Editing a minibinder against a DUF1036 domain-containing protein

The target was a DUF1036 domain-containing protein from Actinomycetes, possibly a single domain of it. Its site spanned strands, loops and a short helix, mixing charged, polar and aromatic side chains.

Target sequence: MGLYFQNSTSGTVWVAYAYSNSDCSSEGDPWSKKGWFQVAPSTEVKVRSGPVNGAKYFFFAENQDRSRSWSGEFTTQLPDRAFDWCWTTGSSDSRLLGMRKIIAPVTSIDHTINLT

Starting binder, 81 residues: SEFEELEELIKQIKEAIKNKNFKKADQLLEKAFDILDDMSPEYKGSKRYKEILARLLKLFNEQRRESAEYAKEKSSSSNNQ

In silico complex, binder last:
């Protein structure tokens, strides 16, 4: 059970996602962002374990050569390395990228995002 | 065994929540749910598995509730009035 990303493309996709984290409230935004998860073609990866019923998340994904991305309107800084940061955290080597909002159905303990 | 590891994680999760260490509790809960998911199918139908799952779901909900209440408390305490 958890949040899954399924890669239905022919190339490797890299995923970053955001989850609620009250420890980040003192930084002005109660969210964390974490990446990167490698998802091989025609596979799926669980990025977060446990029930997801009705939970909100955000994500950004891109293919290996960055010719394609899955993005949205919620901008944040994402580095070209592994990270688990508060939403407001950035670095000089970060890109400013837009995340897409997800709301998992209240009726399901798991949820899969299809990257097509 | 995986069941013994889960019992130890449950103890650690309860301690983390008690100490208001909600990030640690969240990480330990994720680890526990991964162990449950990775168990052989023959164990997933067992009474012990179902009982541990129910206890972990209760702790999961407690972690989210306690975390939200603590964040409100911190926000109220830091109000400049």
């Amino acid at each position: 059970m958890g949040l899954y990303f399924q890669n239905s493309t022919s190339g490797t996709v890299w995923v970053a996602y955001a989850y609620s984290n009250s420890d980040c409230s003192s930084e002005g935004d109660p969210w964390s962002k974490k990446g990167w998860f490698q998802v091989a073609p025609s596979t799926e990866v669980k990025v977060r374990s446990g029930p997801v019923n009705g939970a909100k998340y955000f994500f950004f994904a891109e293919n290996q050569d960055r010719s394609r991305s899955w993005s949205g309107e919620f901008t944040t800084q994402l580095p070209d390395r592994a990270f688990d940061w508060c939403w407001t955290t950035g670095s000089s080597d970060s890109r400013l990228l837009g995340m897409r909002k997800i709301i998992a159905p209240v009726t399901s303990i798991d949820h899969t995002i299809n990257l097509t | 065994s995986e069941f013994e590891e889960l019992e130890e994680l449950i103890k650690q999760i309860k301690e983390a929540i008690k100490n208001k260490n909600f990030k640690k509790a969240d990480q330990l809960l994720e680890k526990a749910f991964d162990i449950l998911d990775d168990m052989s199918p023959e164990y997933k139908g067992s009474k012990r598995y179902k009982e541990i799952l129910a206890r972990l779901l209760k702790l999961f909900n407690e972690q989210r509730r306690e975390s939200a209440e603590y964040a409100k408390e911190k926000s109220s305490s830091s109000n400049n009035q």

All structures and binding effects were computed rather than measured, and may be mistaken.

The first mutant, Leu57Tyr, Ser76Gly and Asn80Asp, was predicted to weaken binding. In binder helix 4, tyrosine lay against target Pro51 as leucine had, while both edited tail positions stayed free of the target. These contacts did not explain the loss.

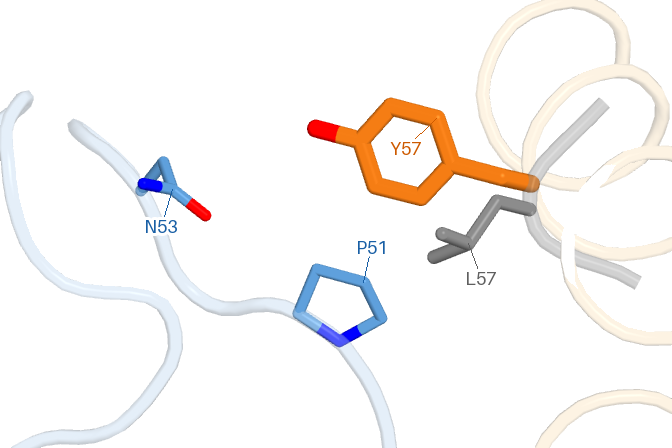
Leu57Tyr near target Pro51 and Asn53, with the old side chain gray, the new one orange and target residues blue. Here and below, any dashes link polar atoms that lie close in one sampled model; a bond that most other predictions lack is treated as absent in the text.

With Phe22Pro, Lys23Val and Asp26Lys in helix 2, predicted affinity fell sharply, and no reliable complex emerged. Binder Lys23 had formed a salt bridge with target Asp84, and binder Asp26 with target Arg48. Removing one charge and reversing the other probably undid both pairings, and proline may have disturbed the helix.

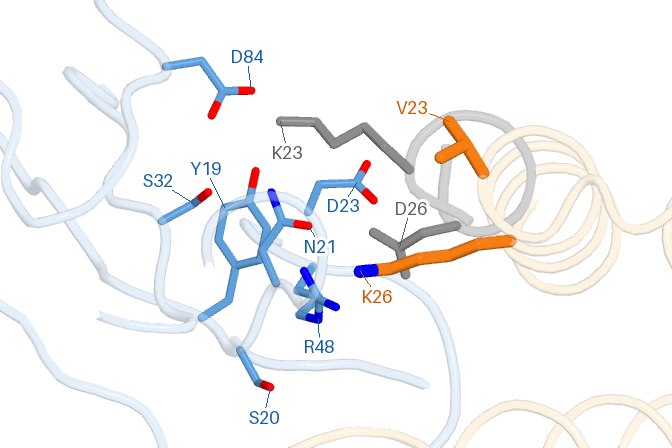
Lys23Val and Asp26Lys near target Asp23, Arg48 and Asp84.

Glu42Lys, Ser67Gln and Lys74Asn lowered predicted affinity. In helix 4, Gln67 kept serine's hydrogen bond to target Ser22 and reached its backbone too, but the binder shifted, perhaps to fit the longer side chain. The other edited positions made no lasting contact.

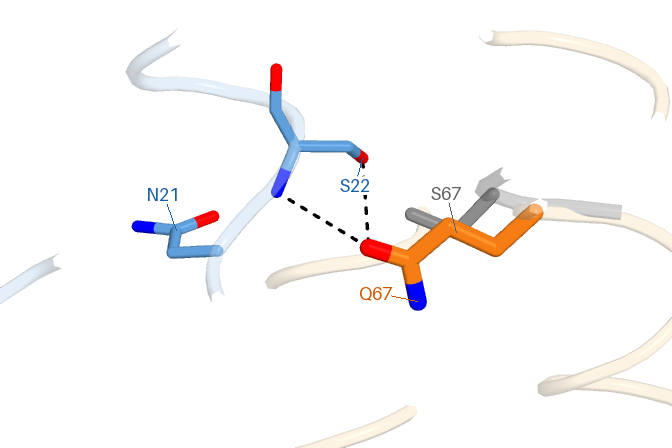
Ser67Gln beside target Asn21 and Ser22.

Asn21Lys, Asn79His and Asn80Asp raised predicted affinity, and this mutant replaced the starting design as the running best. In the binder's tail, Asn79 had been unengaged, whereas histidine hydrogen-bonded to target Asp29 and Trp31 and nestled against Trp31, Phe58 and Trp87. Its polar ring plausibly suited this aromatic patch, though it was not tested alone. Binder Asp80 grazed target Lys56, and binder Lys21 stayed clear.

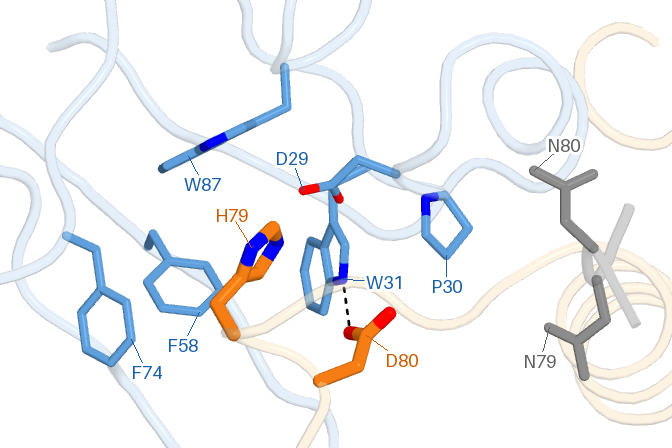
Asn79His and Asn80Asp near target Asp29, Trp31, Phe58 and Trp87, with the old binder overlaid on the new pose.

Lys23Glu, Leu53Ile and Leu57Val were predicted to weaken binding greatly, leaving the binder's placement uncertain. Glutamate put a negative charge where lysine had met target Asp23 and Asp84, suggesting repulsion. The helix 4 edits may also have disturbed contacts with target Met1 and Pro51.

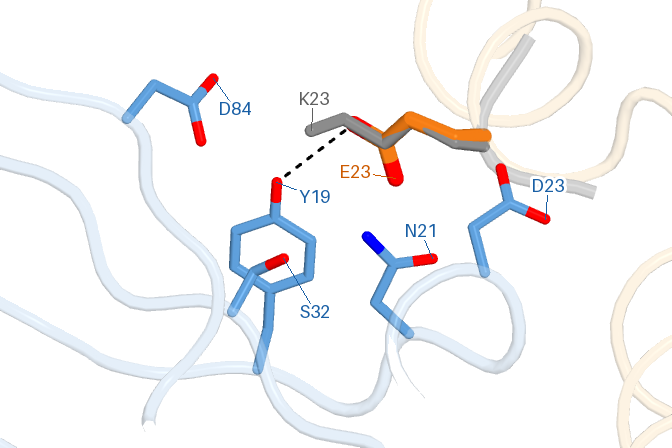
Lys23Glu near target Asn21, Asp23 and Asp84.

After Asp26Ser, Asp37Asn and Ser77Pro, predicted affinity dropped steeply, with no dependable pose. Binder Asp26 and Asp37 had paired with target Arg48 and Lys46, respectively, and neutral replacements presumably forfeited that attraction. Proline also replaced a tail serine that had only skimmed the target.

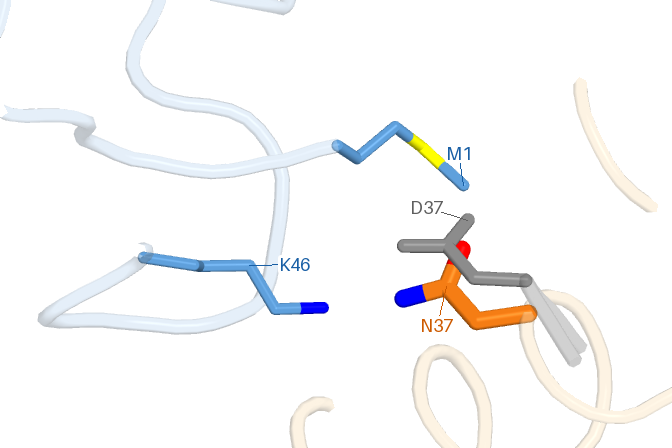
Asp37Asn beside target Met1 and Lys46.

Phe22Leu, Lys23Gln and Lys74Gly left predicted affinity about level and were not kept. Binder Gln23 still lay against target Asn21 and Asp23 but lacked the salt bridge to Asp84. Leucine brushed the target as phenylalanine had, and glycine gave up contact with target Ser25. That bridge thus seemed dispensable in this combination.

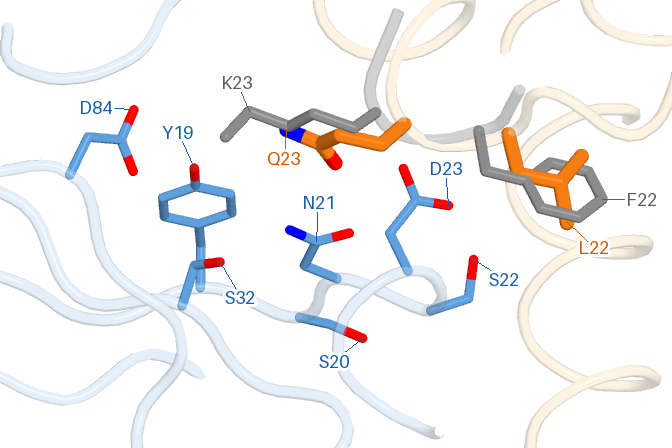
Lys23Gln and Phe22Leu near target Asn21, Ser22, Asp23 and Asp84.

Lys20Glu, Ser67Asn and Ser78Pro were predicted to strengthen binding and were carried forward. Binder Asn67 retained the hydrogen bond to target Ser22 and added others to its backbone and to target Ser20. Being shorter than glutamine, asparagine may have fitted its amide between these serines more easily. Binder Glu20 and Pro78 made only glancing contact.

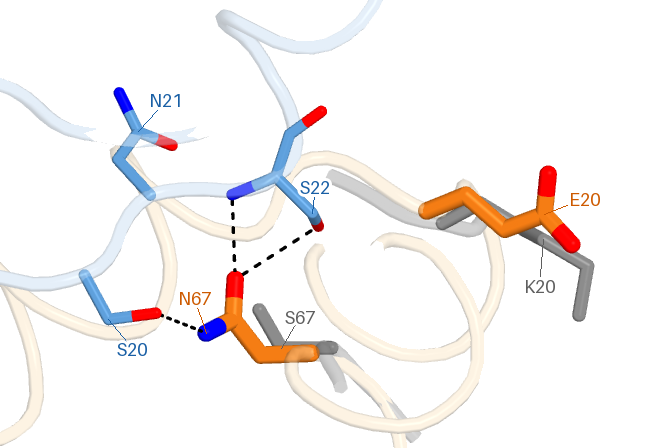
Ser67Asn and Lys20Glu with target Ser20, Asn21 and Ser22.

With Ile17Leu, Phe60Tyr and Lys74Asn, predicted affinity rose, giving a new running best. In helix 4, Tyr60 preserved the ring contact with target Pro51 and added a hydrogen bond to its backbone, a plausible benefit of the hydroxyl. Binder Leu17 was off the interface, and Asn74, like the lysine before it, only brushed target Ser25.

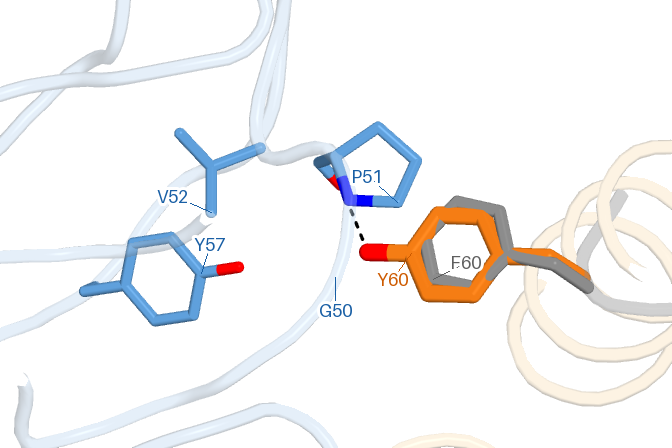
Phe60Tyr near target Gly50, Pro51 and Val52.

Gln63His, Arg64Val and Ser76Gly increased predicted affinity and joined the running best. Binder Val64 lost arginine's hydrogen bond to the backbone of target Asn53, and position 63 remained unengaged. In the tail, however, Gly76 and Ser77 now bonded backbone to backbone with target Gly28. Glycine's flexibility may have helped once the tail was docked, since the same edit made no contact in the first mutant.

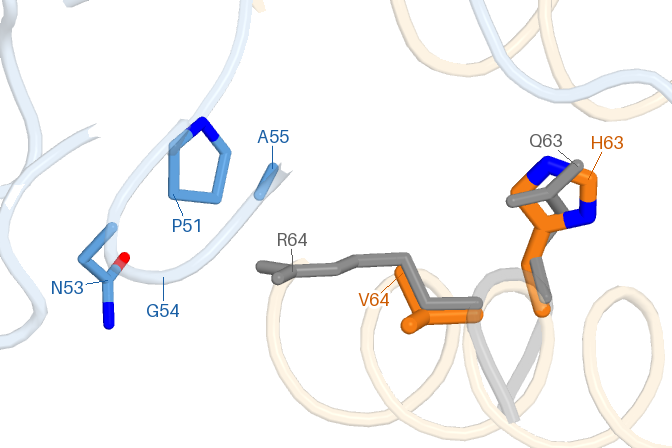
Arg64Val and Gln63His near target Pro51 and Asn53.

Lys23Gln, Tyr60His and Asn67Ala sent predicted affinity far lower. Binder Ala67 lost the hydrogen bonds to target Ser20 and Ser22, and His60 touched target Pro51 without bonding to it. Binder Gln23 lost the bridge to target Asp84 while gaining a bond to target Tyr19. As that glutamine had been tolerated earlier, the other edits seemed likelier causes.

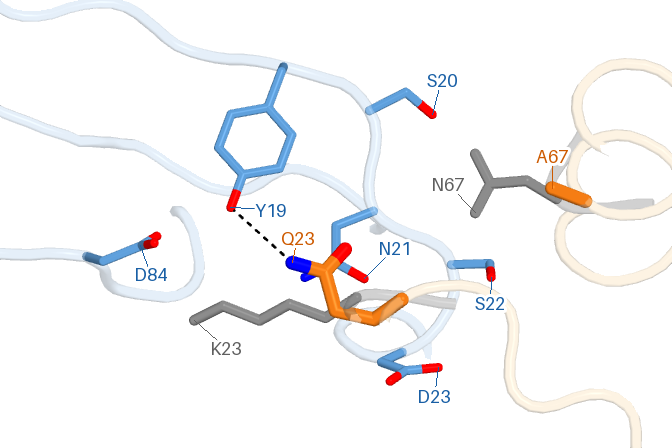
Lys23Gln and Asn67Ala near target Tyr19, Ser20, Ser22 and Asp84.

Glu30Thr, Asn67Asp and His79Met were predicted to weaken binding markedly. In helix 2, the shorter Thr30 no longer reached target Arg48 or bonded to the backbone of target Ser49. Binder Met79 still occupied the aromatic patch but lost the hydrogen bonds to target Asp29, while binder Asp67 kept most bonds to the serines. The lost polar contacts may have mattered together.

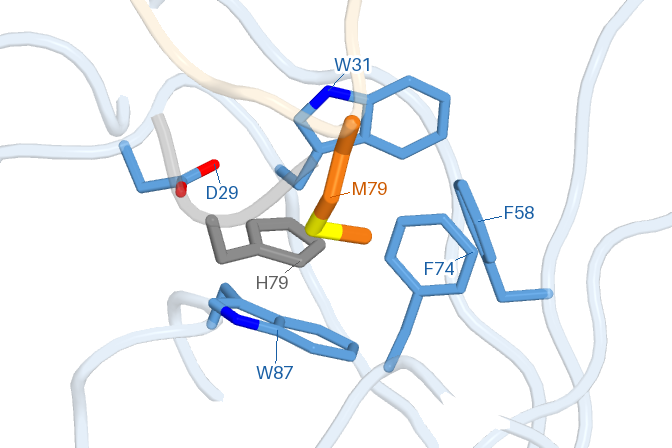
His79Met among target Asp29, Trp31, Phe58, Phe74 and Trp87, with the old binder overlaid on the new pose.

Phe22Gln, Asp34Thr and Ser75Lys brought a large fall in predicted affinity. Binder Thr34 kept the hydrogen bond to target Ser49 but, being neutral, could not form the salt bridge to target Lys46. Glutamine lost the ring's contact with target Ser22, and lysine lost the tail's hold on target Ser25 and Pro30. Any of these could have contributed.

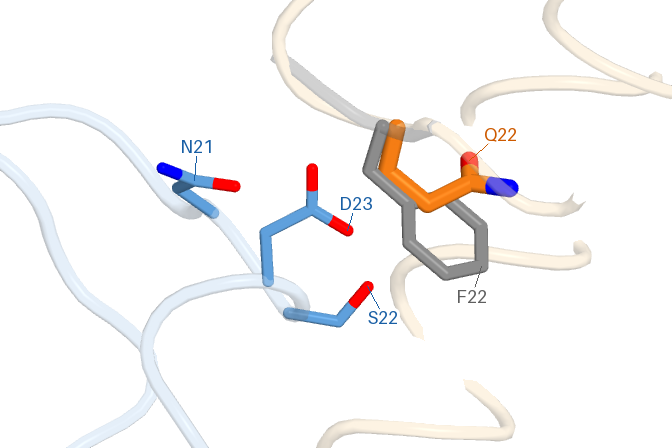
Phe22Gln beside target Asn21, Ser22 and Asp23.

For Glu30Lys, Tyr60Arg and Ala71Tyr, predicted binding was much weaker, and the complex could not be modelled with confidence. Lysine likely repelled target Arg48, arginine removed the ring that had rested on target Pro51, and tyrosine may have crowded the space alanine occupied by target Ser22 and Pro30.

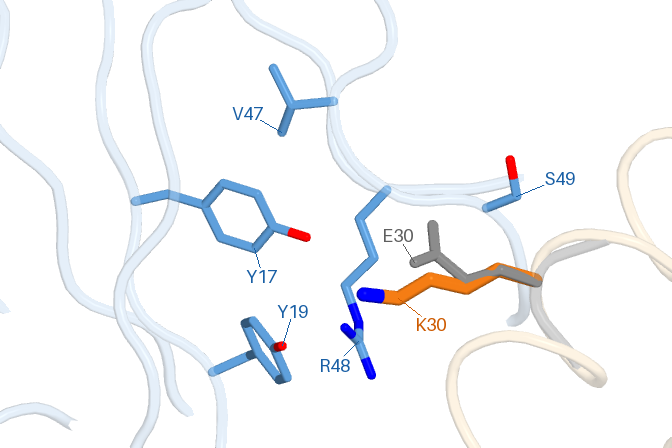
Glu30Lys near target Arg48 and Ser49, with the mutant overlaid on the earlier design's pose.

Phe22His, Asp34Asn and Tyr60Val also cut predicted affinity heavily, without a trustworthy pose. Asparagine removed the charge that had paired with target Lys46, and valine lacked the ring and hydroxyl used at target Pro51. Histidine changed the ring beside target Ser22, but the effects could not be separated.

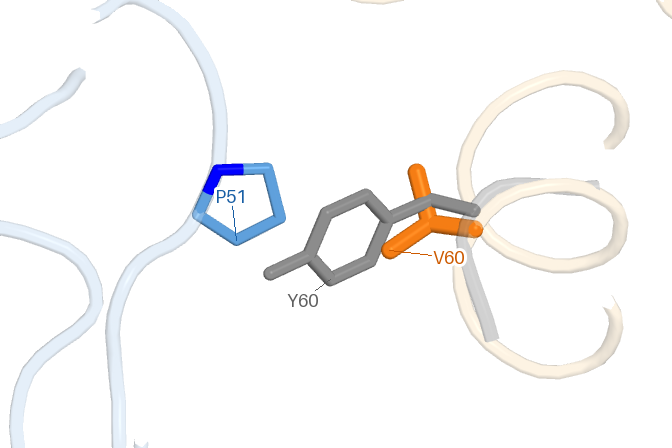
Tyr60Val beside target Pro51, with the mutant overlaid on the earlier design's pose.

Lys23Arg, Lys24His and Phe33Leu were predicted to weaken binding severely, and the binder's position was unresolved. Binder Phe33 had covered target Met1, Ser49, Gly50 and Pro51, a surface leucine might fill poorly. Arginine kept the charge facing target Asp84 but changed its shape, while binder Lys24 had been peripheral.

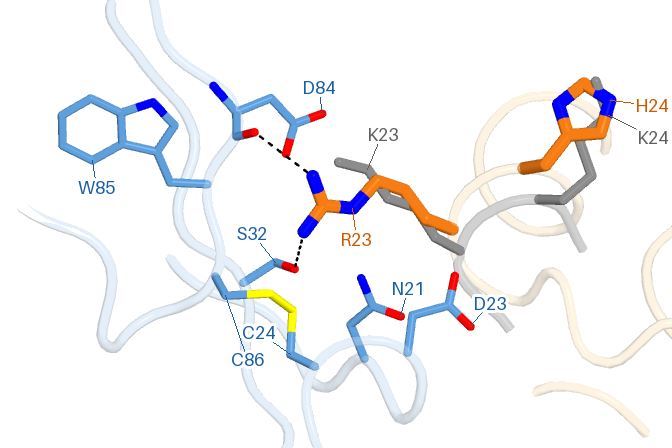
Lys23Arg and Lys24His near target Asn21, Asp23 and Asp84.

With Glu30Lys, Ser75Glu and Pro78Arg, predicted affinity fell a long way. Binder Lys30 sat near target Lys34 and Arg48, where like charges probably repelled. Binder Glu75 lost serine's contacts, and Gly76 lost its bond to target Gly28. A new hydrogen bond from binder Arg78 to the backbone of target Thr75 apparently did not compensate.

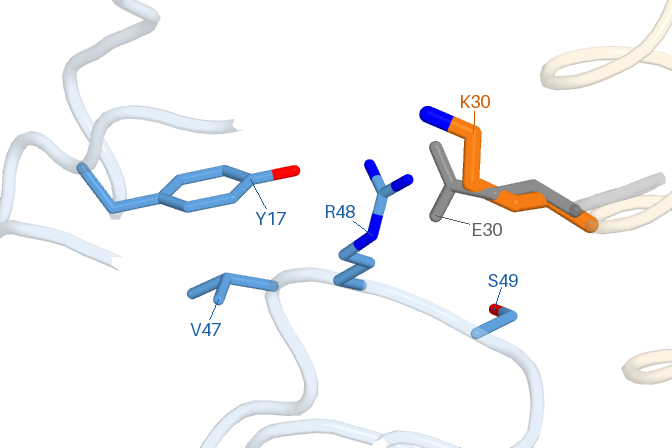
Glu30Lys near target Tyr17, Arg48 and Ser49.

The best design overall was the tenth mutant, predicted to bind far more strongly than the start, with a confidently modelled interface. It carried Ile17Leu, Lys20Glu, Asn21Lys, Phe60Tyr, Gln63His, Arg64Val, Ser67Asn, Lys74Asn, Ser76Gly, Ser78Pro, Asn79His and Asn80Asp.

Final sequence: SEFEELEELIKQIKEALKNEKFKKADQLLEKAFDILDDMSPEYKGSKRYKEILARLLKLYNEHVRENAEYAKENSGSPHDQ

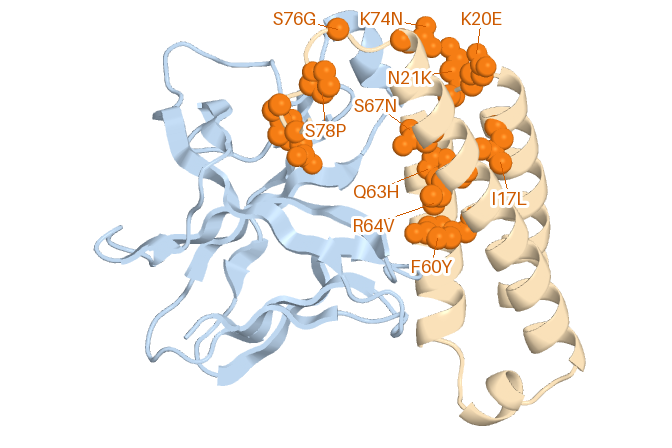
The final complex, with the target pale blue, the binder pale orange and side chains that differ from the start as orange spheres.

The predictions favored an acidic face on binder helix 2, with Asp26 and Glu30 toward target Arg48, and Asp34 and Asp37 toward target Lys46. Around target Pro51 they favored the binder's aromatic Phe33 and hydroxyl-bearing Tyr60, and at target Ser20 and Ser22, the short amide of binder Asn67. Lysine suited binder position 23, opposite target Asp84, although glutamine was tolerated in one combination. In the binder's tail, they favored small Ser75 and Gly76 along the target loop, a hydrogen-bonding His79 in the aromatic patch, and Asp80 paired with target Lys56 and Lys101. Because edits came in groups, each preference was an inference. The predictions went most strongly against combinations that neutralized or reversed the helix 2 acids, put an acid at binder position 23, or removed the rings at binder positions 33 and 60.